# Side-chain changes in a minibinder for a gammaproteobacterial secreted protein

Target, a secreted protein from Gammaproteobacteria: MNAWLQLHGFSYVAICQAPDTFAPLFGTAVKRPDFLLLLESIGLIAIDVKNRNRYKKTCYSLPYEDELRRAVAFERLFRIPVWYAYFNREDAGQSFHWISALKALEVGEIKTPHDGSAEFLSIGLEHFEHLHSGSDIARLYAHRLPGVGNLSALIAAKTPVNP

Starting binder: STPEEIEDELYREFFRLADEYRAARRRGDVAGMRRIYRRMKKLFVRAIFLADRYGLPPAPVDQMVDSFFNIFR

Predicted starting complex, target first:
């Protein structure tokens, strides 16, 4: 990720991961992201890098337990969106598959392994933004959530929400 | 409807569904629990987005988030 951000000329800060550089009050309750990225004219996003094998070739996995709870806690406390960036092993990190924490939470399916190992979210690749360069980055702003205009359908089809 | 009014509707519907989820759990209605869970996810995710977009006070959304992650433990 760091080399990719440098190559494409992004404005970013790498967040120190040393144990004494994160407030004890945040502890296990708030996620520490790997980077802050400035999207010019939009604002900051937080990036958490994942480097995992595909789940059943068409999905990525995300630990379910406290991972998303801690990511949402970060978003609410710092007012900065969290994005997961999955290293693409097929092209040796020339691209990344990106999904926001909120979208991952909404579209992810809980899987309970039969061997008693921990539950995880399975997230289909169709929900990710596939990014190769900085010219693609504008898609992260537009695609943080699946459609915003469906709130009336969620509230039993009362009045539509107009963005 | 104003963003505040929409947030209030999301808040009320979310906590109504939380009660329905607990009732379904007491009955052992697994299909009902899964259906309600998916709907609750959509509501509070939208409430977070709405509050961020329009600068709404954080407390109603934070209550929904805390309730969601505590109900499913």
């Amino acid at each position: 990720m760091n080399a990719w951000l440098q190559l494409h000329g992004f404005s970013y800060v790498a967040i120190c991961q040393a144990p004494d550089t994160f407030a004890p009050l945040f502890g296990t309750a708030v996620k520490r992201p790997d980077f802050l990225l400035l999207l010019e004219s939009i604002g900051l996003i937080a990036i958490d890098v994942k480097n995992r094998n595909r789940y059943k070739k068409t999905c990525y996995s995300l630990p379910y337990e406290d991972e998303l709870r801690r990511a949402v806690a970060f978003e609410r406390l710092f007012r900065i969106p969290v994005w997961y960036a999955y290293f693409n092993r097929e092209d040796a990190g020339q691209s990344f598959h990106w999904i926001s924490a909120l979208k991952a939470l909404e579209v992810g399916e809980i899987k309970t392994p039969h061997d008693g190992s921990a539950e995880f979210l399975s997230i289909g690749l169709e929900h990710f933004e596939h990014l190769h360069s900085g010219s693609d980055i504008a898609r992260l702003y537009a695609h943080r959530l699946p459609g915003v205009g469906n709130l009336s359908a969620l509230i039993a089809a009362k009045t539509p929400v107009n963005p | 409807s104003t963003p505040e009014e929409i947030e209030d509707e999301l808040y009320r519907e979310f906590f109504r569904l939380a009660d329905e989820y607990r009732a379904a759990r007491r009955r052992g209605d697994v299909a009902g629990m899964r259906r309600i869970y998916r709907r609750m996810k959509k509501l509070f995710v939208r409430a977070i987005f709405l509050a961020d977009r329009y600068g709404l006070p954080p407390a109603p959304v934070d209550q929904m988030v805390d309730s969601f992650f505590n109900i499913f433990r």

All structures and outcomes here are computed rather than measured, so real binding may differ.

## Trial 1: F44->L

Q: With F44->L in the starting binder, would you expect stronger or weaker binding?

A: Much stronger, by prediction. In helix 2, F44 rests against target L105, which leucine only grazes, while binder F68 gains contact there. The smaller residue may let its neighbours settle, though the contacts hardly explain so large a gain. This becomes the current lead.

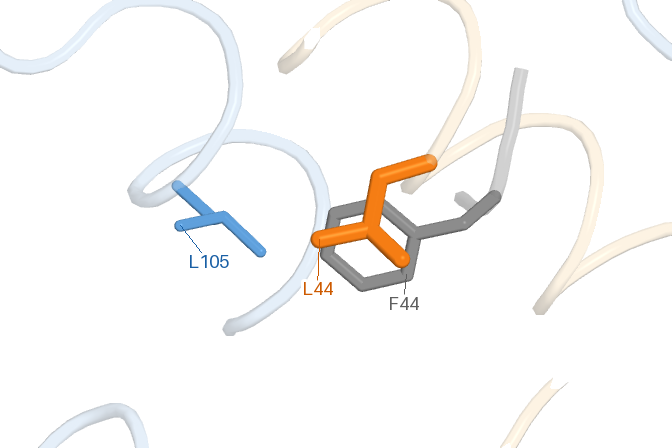
F44->L beside target L105, with the old side chain gray, the new orange and target residues blue. These views use one predicted model apiece and draw its polar contacts as dashes; the text follows the consensus of the predictions, so the two can differ.

## Trial 2: F69->L

Q: Is F69->L predicted to bind more strongly than the current lead?

A: No, far more weakly. In helix 3, F69 lies against target L68, R69 and L105. With leucine, the binder cannot be placed reliably, suggesting that this patch needs a broad ring.

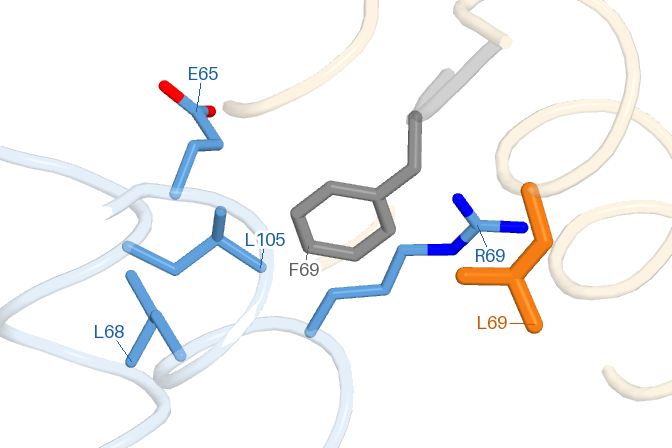
F69->L with target E65, L68, R69 and L105.

## Trial 3: I48->V + P58->D

Q: Which word fits predicted binding after I48->V + P58->D: stronger or weaker?

A: Neither; about equal. In helix 2, valine keeps isoleucine's contacts with target R76 and L102. In helix 3, aspartate replaces P58's backbone hydrogen bond to target R76 with salt bridges to R76 and R79. Neither change is kept.

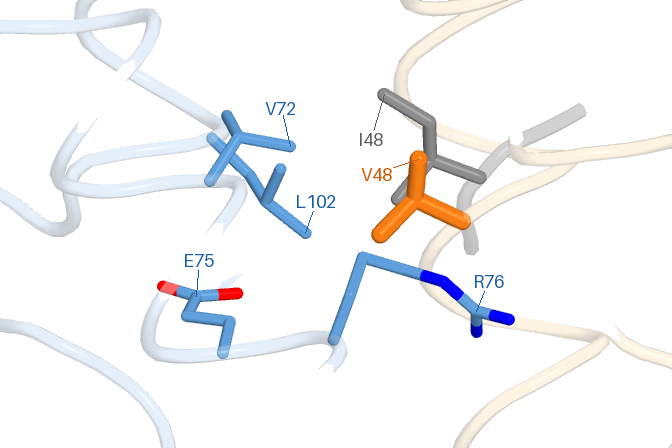
I48->V with target V72, E75, R76 and L102.

## Trial 4: F69->E

Q: How would you summarise the predicted effect of F69->E?

A: Reduced binding. Glutamate forms a salt bridge with target R69 but gives up L68 and L105, and binder D52 loses its bridges to target R76 and R144. The new charge pair seems to compensate only partly for the ring.

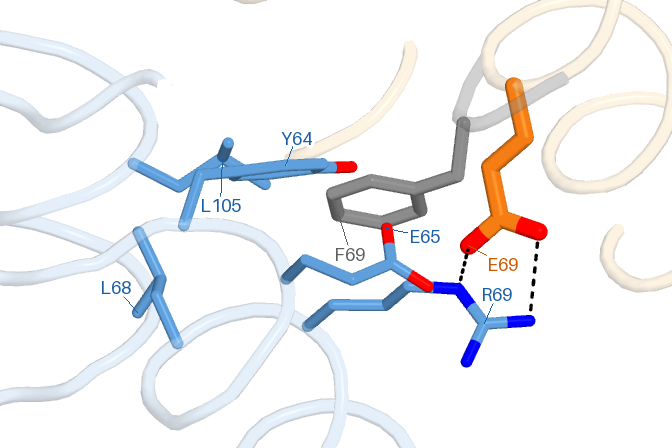
F69->E with target Y64, E65, L68, R69 and L105.

## Trial 5: L56->Q

Q: Would you expect L56->Q to give a stronger or weaker binder?

A: Weaker, by prediction. This loop leucine only brushes target R79, and glutamine finds no steady partner. The contacts explain little; perhaps leucine supports the binder's own fold.

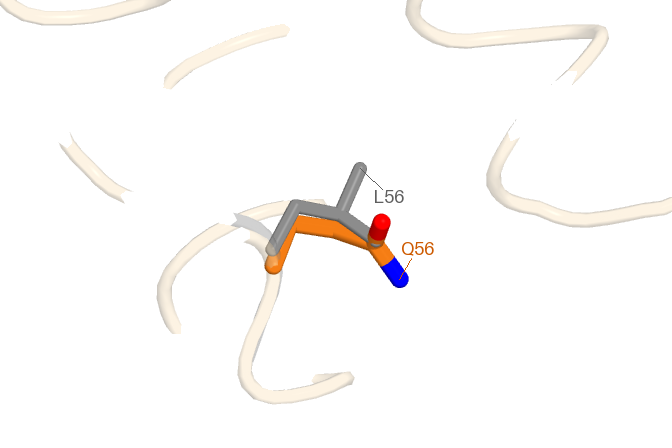
L56->Q, with no target residue near enough to draw.

## Trial 6: K41->L

Q: Is K41->L a stronger predicted binder than the current lead?

A: No, weaker. From helix 2, K41 hydrogen-bonds to the target backbone at E106 and G108. Leucine instead leans on target Y64 and L105, and the binder shifts. Its side chain cannot donate those bonds, which probably help position the helix.

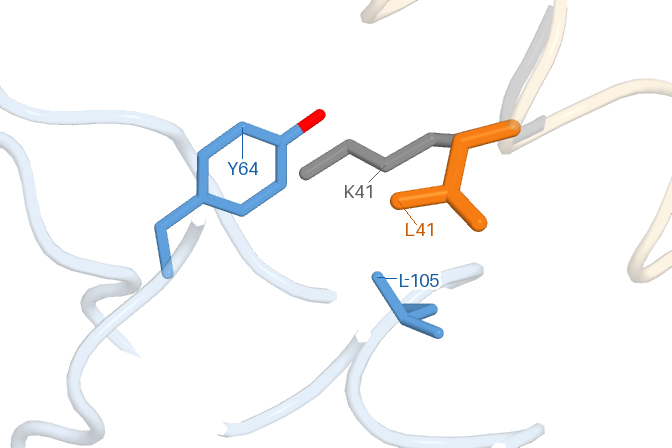
K41->L with target Y64 and L105, the old binder laid onto the new pose.

## Trial 7: R39->Q

Q: Pick the word for modelled binding after R39->Q: stronger or weaker?

A: Neither; about equal. R39 in helix 2 sits against target T159, whereas glutamine only skims K158 and T159. The contact appears dispensable, and the current lead stays.

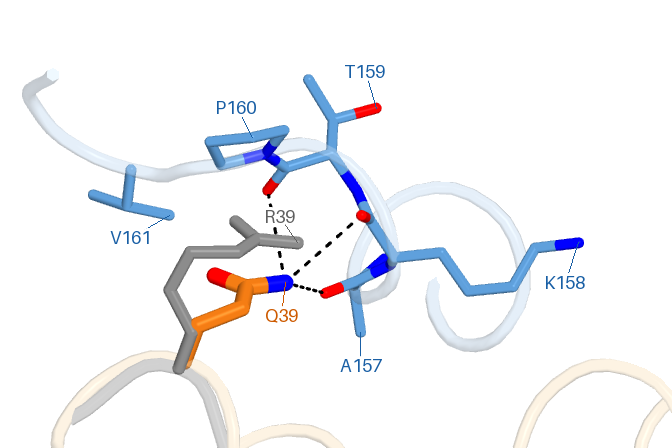
R39->Q with target A157, K158, T159, P160 and V161.

## Trial 8: F69->I

Q: What is the predicted consequence of F69->I?

A: Greatly reduced binding. Without the ring against target L68, R69 and L105, no dependable binding arrangement emerges. As with leucine, hydrophobicity alone seems insufficient.

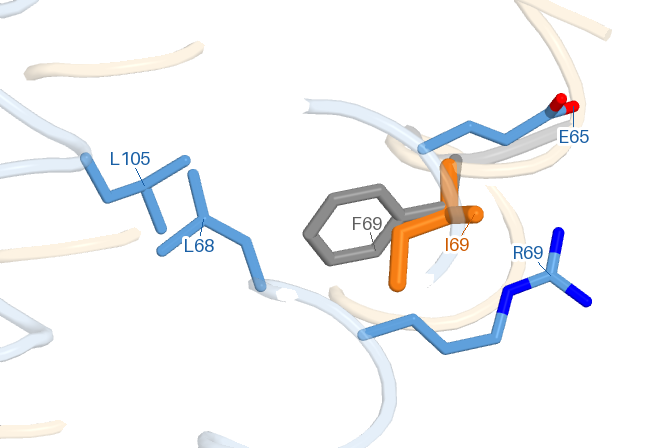
F69->I with target E65, L68, R69 and L105.

## Trial 9: F72->L

Q: With F72->L, would you predict a stronger or weaker binder?

A: Neither; comparable to before. F72 in helix 3 has no consistent target contact, and leucine just reaches target I110. Neither side chain seems to contribute much, and the change is dropped.

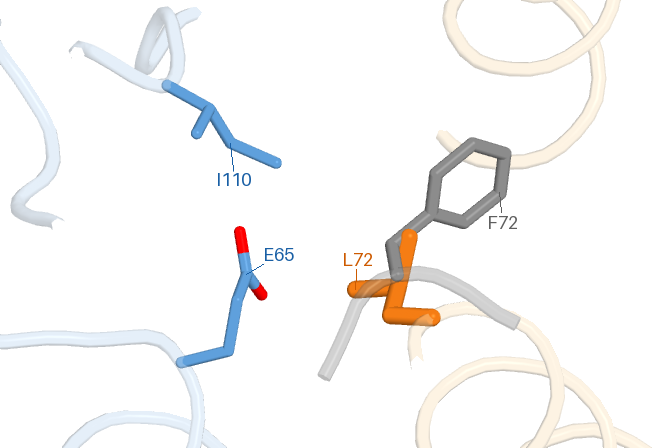
F72->L with target E65 and I110.

## Trial 10: E13->V

Q: Is E13->V predicted to bind more strongly than the current lead?

A: No, equivalently. In helix 1, a faint contact with target K158 gives way to packing against I155. Binder I6 meanwhile loses that same partner, so the effects may cancel. E13 stays.

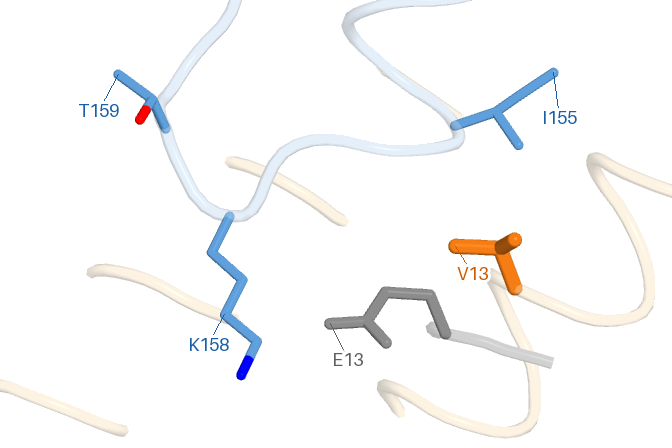
E13->V with target I155, K158 and T159.

## Trial 11: R46->A

Q: How would you sum up the computed effect of R46->A?

A: Greatly reduced binding. R46 in helix 2 forms a salt bridge with target E106 and lies along L154. Alanine only grazes target V148, L151 and L154, so both lost charge and lost reach probably matter.

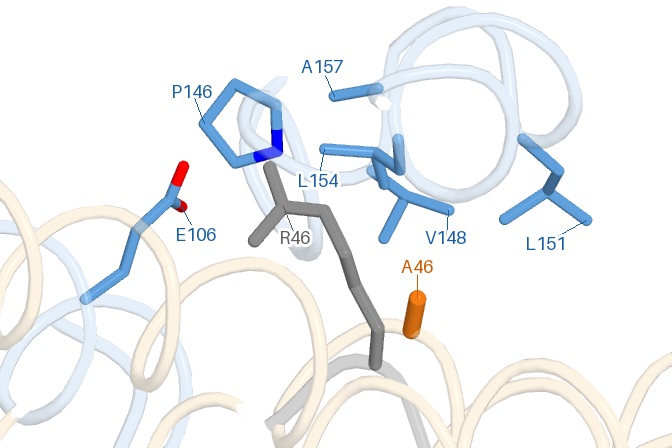
R46->A with target E106, P146, V148, L151, L154 and A157.

## Trial 12: F69->W + F72->R

Q: Would you expect F69->W + F72->R to strengthen or weaken binding?

A: Strengthen it, by prediction. Tryptophan keeps target R69 and L105 and trades L68 for Y64 and E65. Arginine gives the previously idle binder position 72 a salt bridge to target E119. This trial cannot divide the credit, and both changes enter the current lead.

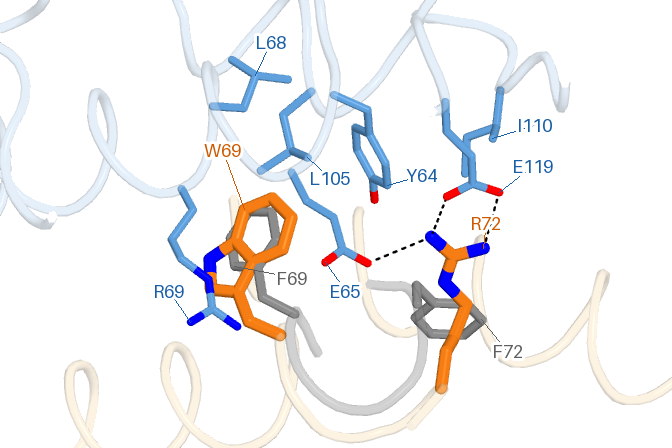
F69->W + F72->R with target Y64, E65, L68, R69, L105, I110 and E119.

## Trial 13: R16->W + W69->K

Q: Is R16->W + W69->K a stronger predicted binder than the current lead?

A: No, far weaker. R16 in helix 1 hydrogen-bonds to the backbone of target K158, and W69 covers target Y64, E65, R69 and L105. The variant has no reliable placement. Losing the ring is a plausible cause, given earlier trials, but R16->W may contribute.

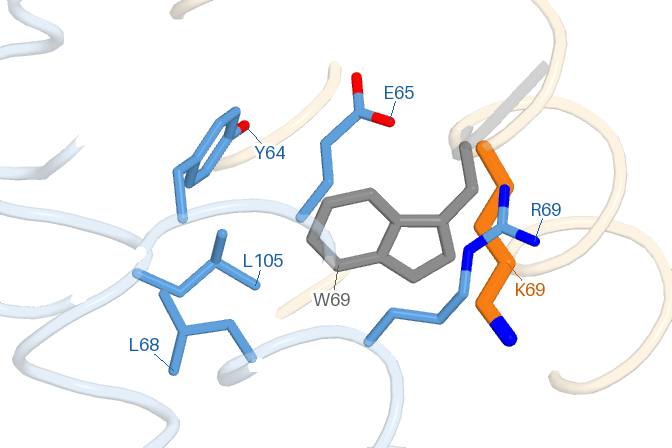
W69->K with target Y64, E65, L68, R69 and L105, the variant laid onto the earlier pose.

## Trial 14: V45->M + R72->S

Q: Which describes predicted binding after V45->M + R72->S: stronger or weaker?

A: Weaker, by a wide margin. In helix 2, methionine keeps valine's contacts with target L102 and L105 but exchanges L145 for E106. Serine loses the bridge to target E119, and the binder shifts. Crowding by methionine and the missing charge could both be responsible.

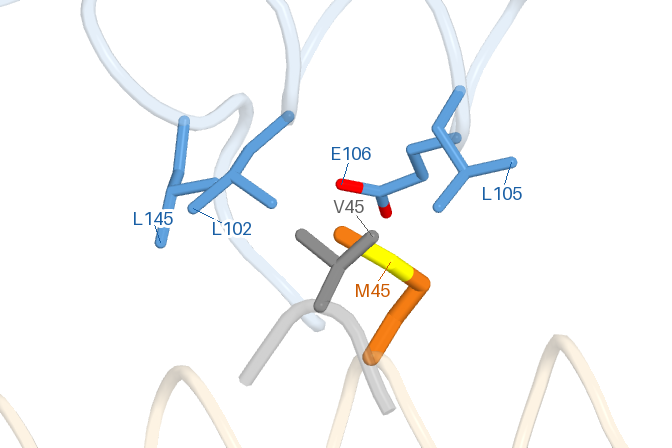
V45->M with target L102, L105, E106 and L145.

## Trial 15: R72->Q

Q: What is the modelled consequence of R72->Q?

A: Reduced binding. The salt bridge to target E119 gives way to glancing contacts with Y64 and E119. Glutamine is polar but neutral, so this single change suggests that arginine's charge and reach are useful.

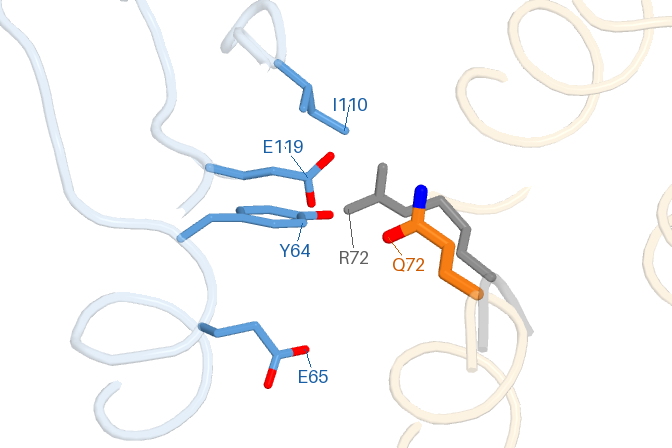
R72->Q with target Y64, E65, I110 and E119.

## Trial 16: R46->P

Q: With R46->P, would you predict a stronger or weaker binder?

A: Weaker. Proline retains contact with target L151 and L154 but loses the salt bridge to E106 and the hydrogen bond to the P146 backbone. It may also strain helix 2, though the retained packing could explain a milder drop than alanine's.

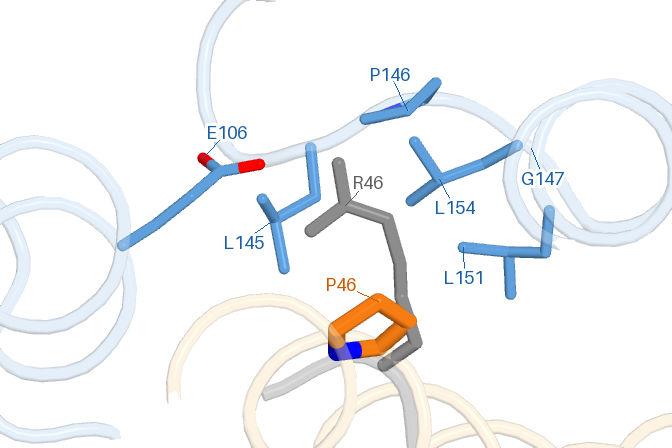
R46->P with target E106, L145, P146, G147, L151 and L154.

## Trial 17: K42->N

Q: Is K42->N predicted to bind more strongly than the current lead?

A: No, equivalently. K42 in helix 2 rests on target E106 and L154, which asparagine scarcely reaches. Unlike binder R46, this lysine makes no salt bridge, which may explain the tolerance. K42 stays.

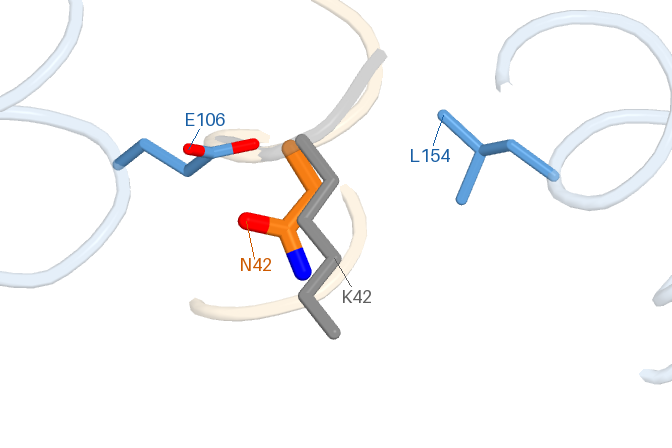
K42->N with target E106 and L154.

## Trial 18: F68->V

Q: Pick the word for predicted binding after F68->V: stronger or weaker?

A: Stronger. F68 in helix 3 presses on target L105, while valine only brushes Y64. Binder Y37 now packs against target Y64, and binder W69 hydrogen-bonds to that residue's backbone, so removing bulk may help neighbours fit. The change is kept.

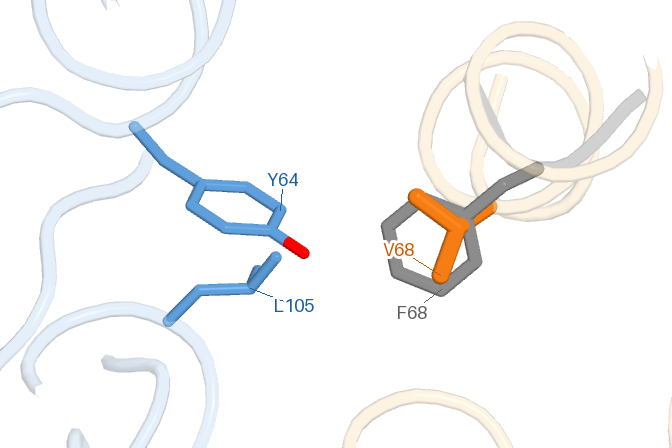
F68->V with target Y64 and L105.

## What this target wants from a binder

The best design overall carries F44->L + F68->V + F69->W + F72->R. It is predicted to bind far better than the start, with a confidently modelled interface.

Final sequence: STPEEIEDELYREFFRLADEYRAARRRGDVAGMRRIYRRMKKLLVRAIFLADRYGLPPAPVDQMVDSVWNIRR

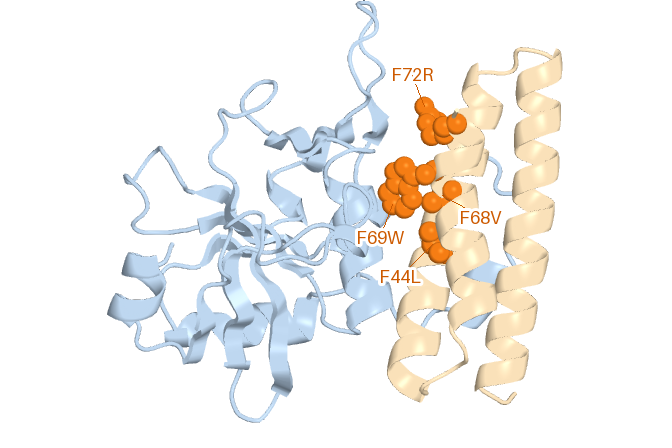
The final complex, with the target pale blue, the binder pale orange and side chains that differ from the start as orange spheres.

The predictions favor an interface carried by binder helices 2 and 3. On helix 3, they favor a large aromatic at 69, spread over target Y64, R69 and L105, and arginine at 72 facing target E119. On helix 2, they favor lysine at 41 to bond with the target backbone and arginine at 46 to pair with target E106. At binder positions 44 and 68, smaller aliphatic residues outperform phenylalanine.

Binder V45, I48 and F49 cover target L102, L105 and L145, while binder D52 and D62 pair with target R76, although no trial tests these individually.

The predictions argue against removing the binder's ring at 69, neutralising K41, R46 or R72 in the best design, or putting glutamine in place of L56. Methionine at 45 is suspect but appears only alongside another change. The substitutions tried at binder positions 13, 39 and 42 make little predicted difference.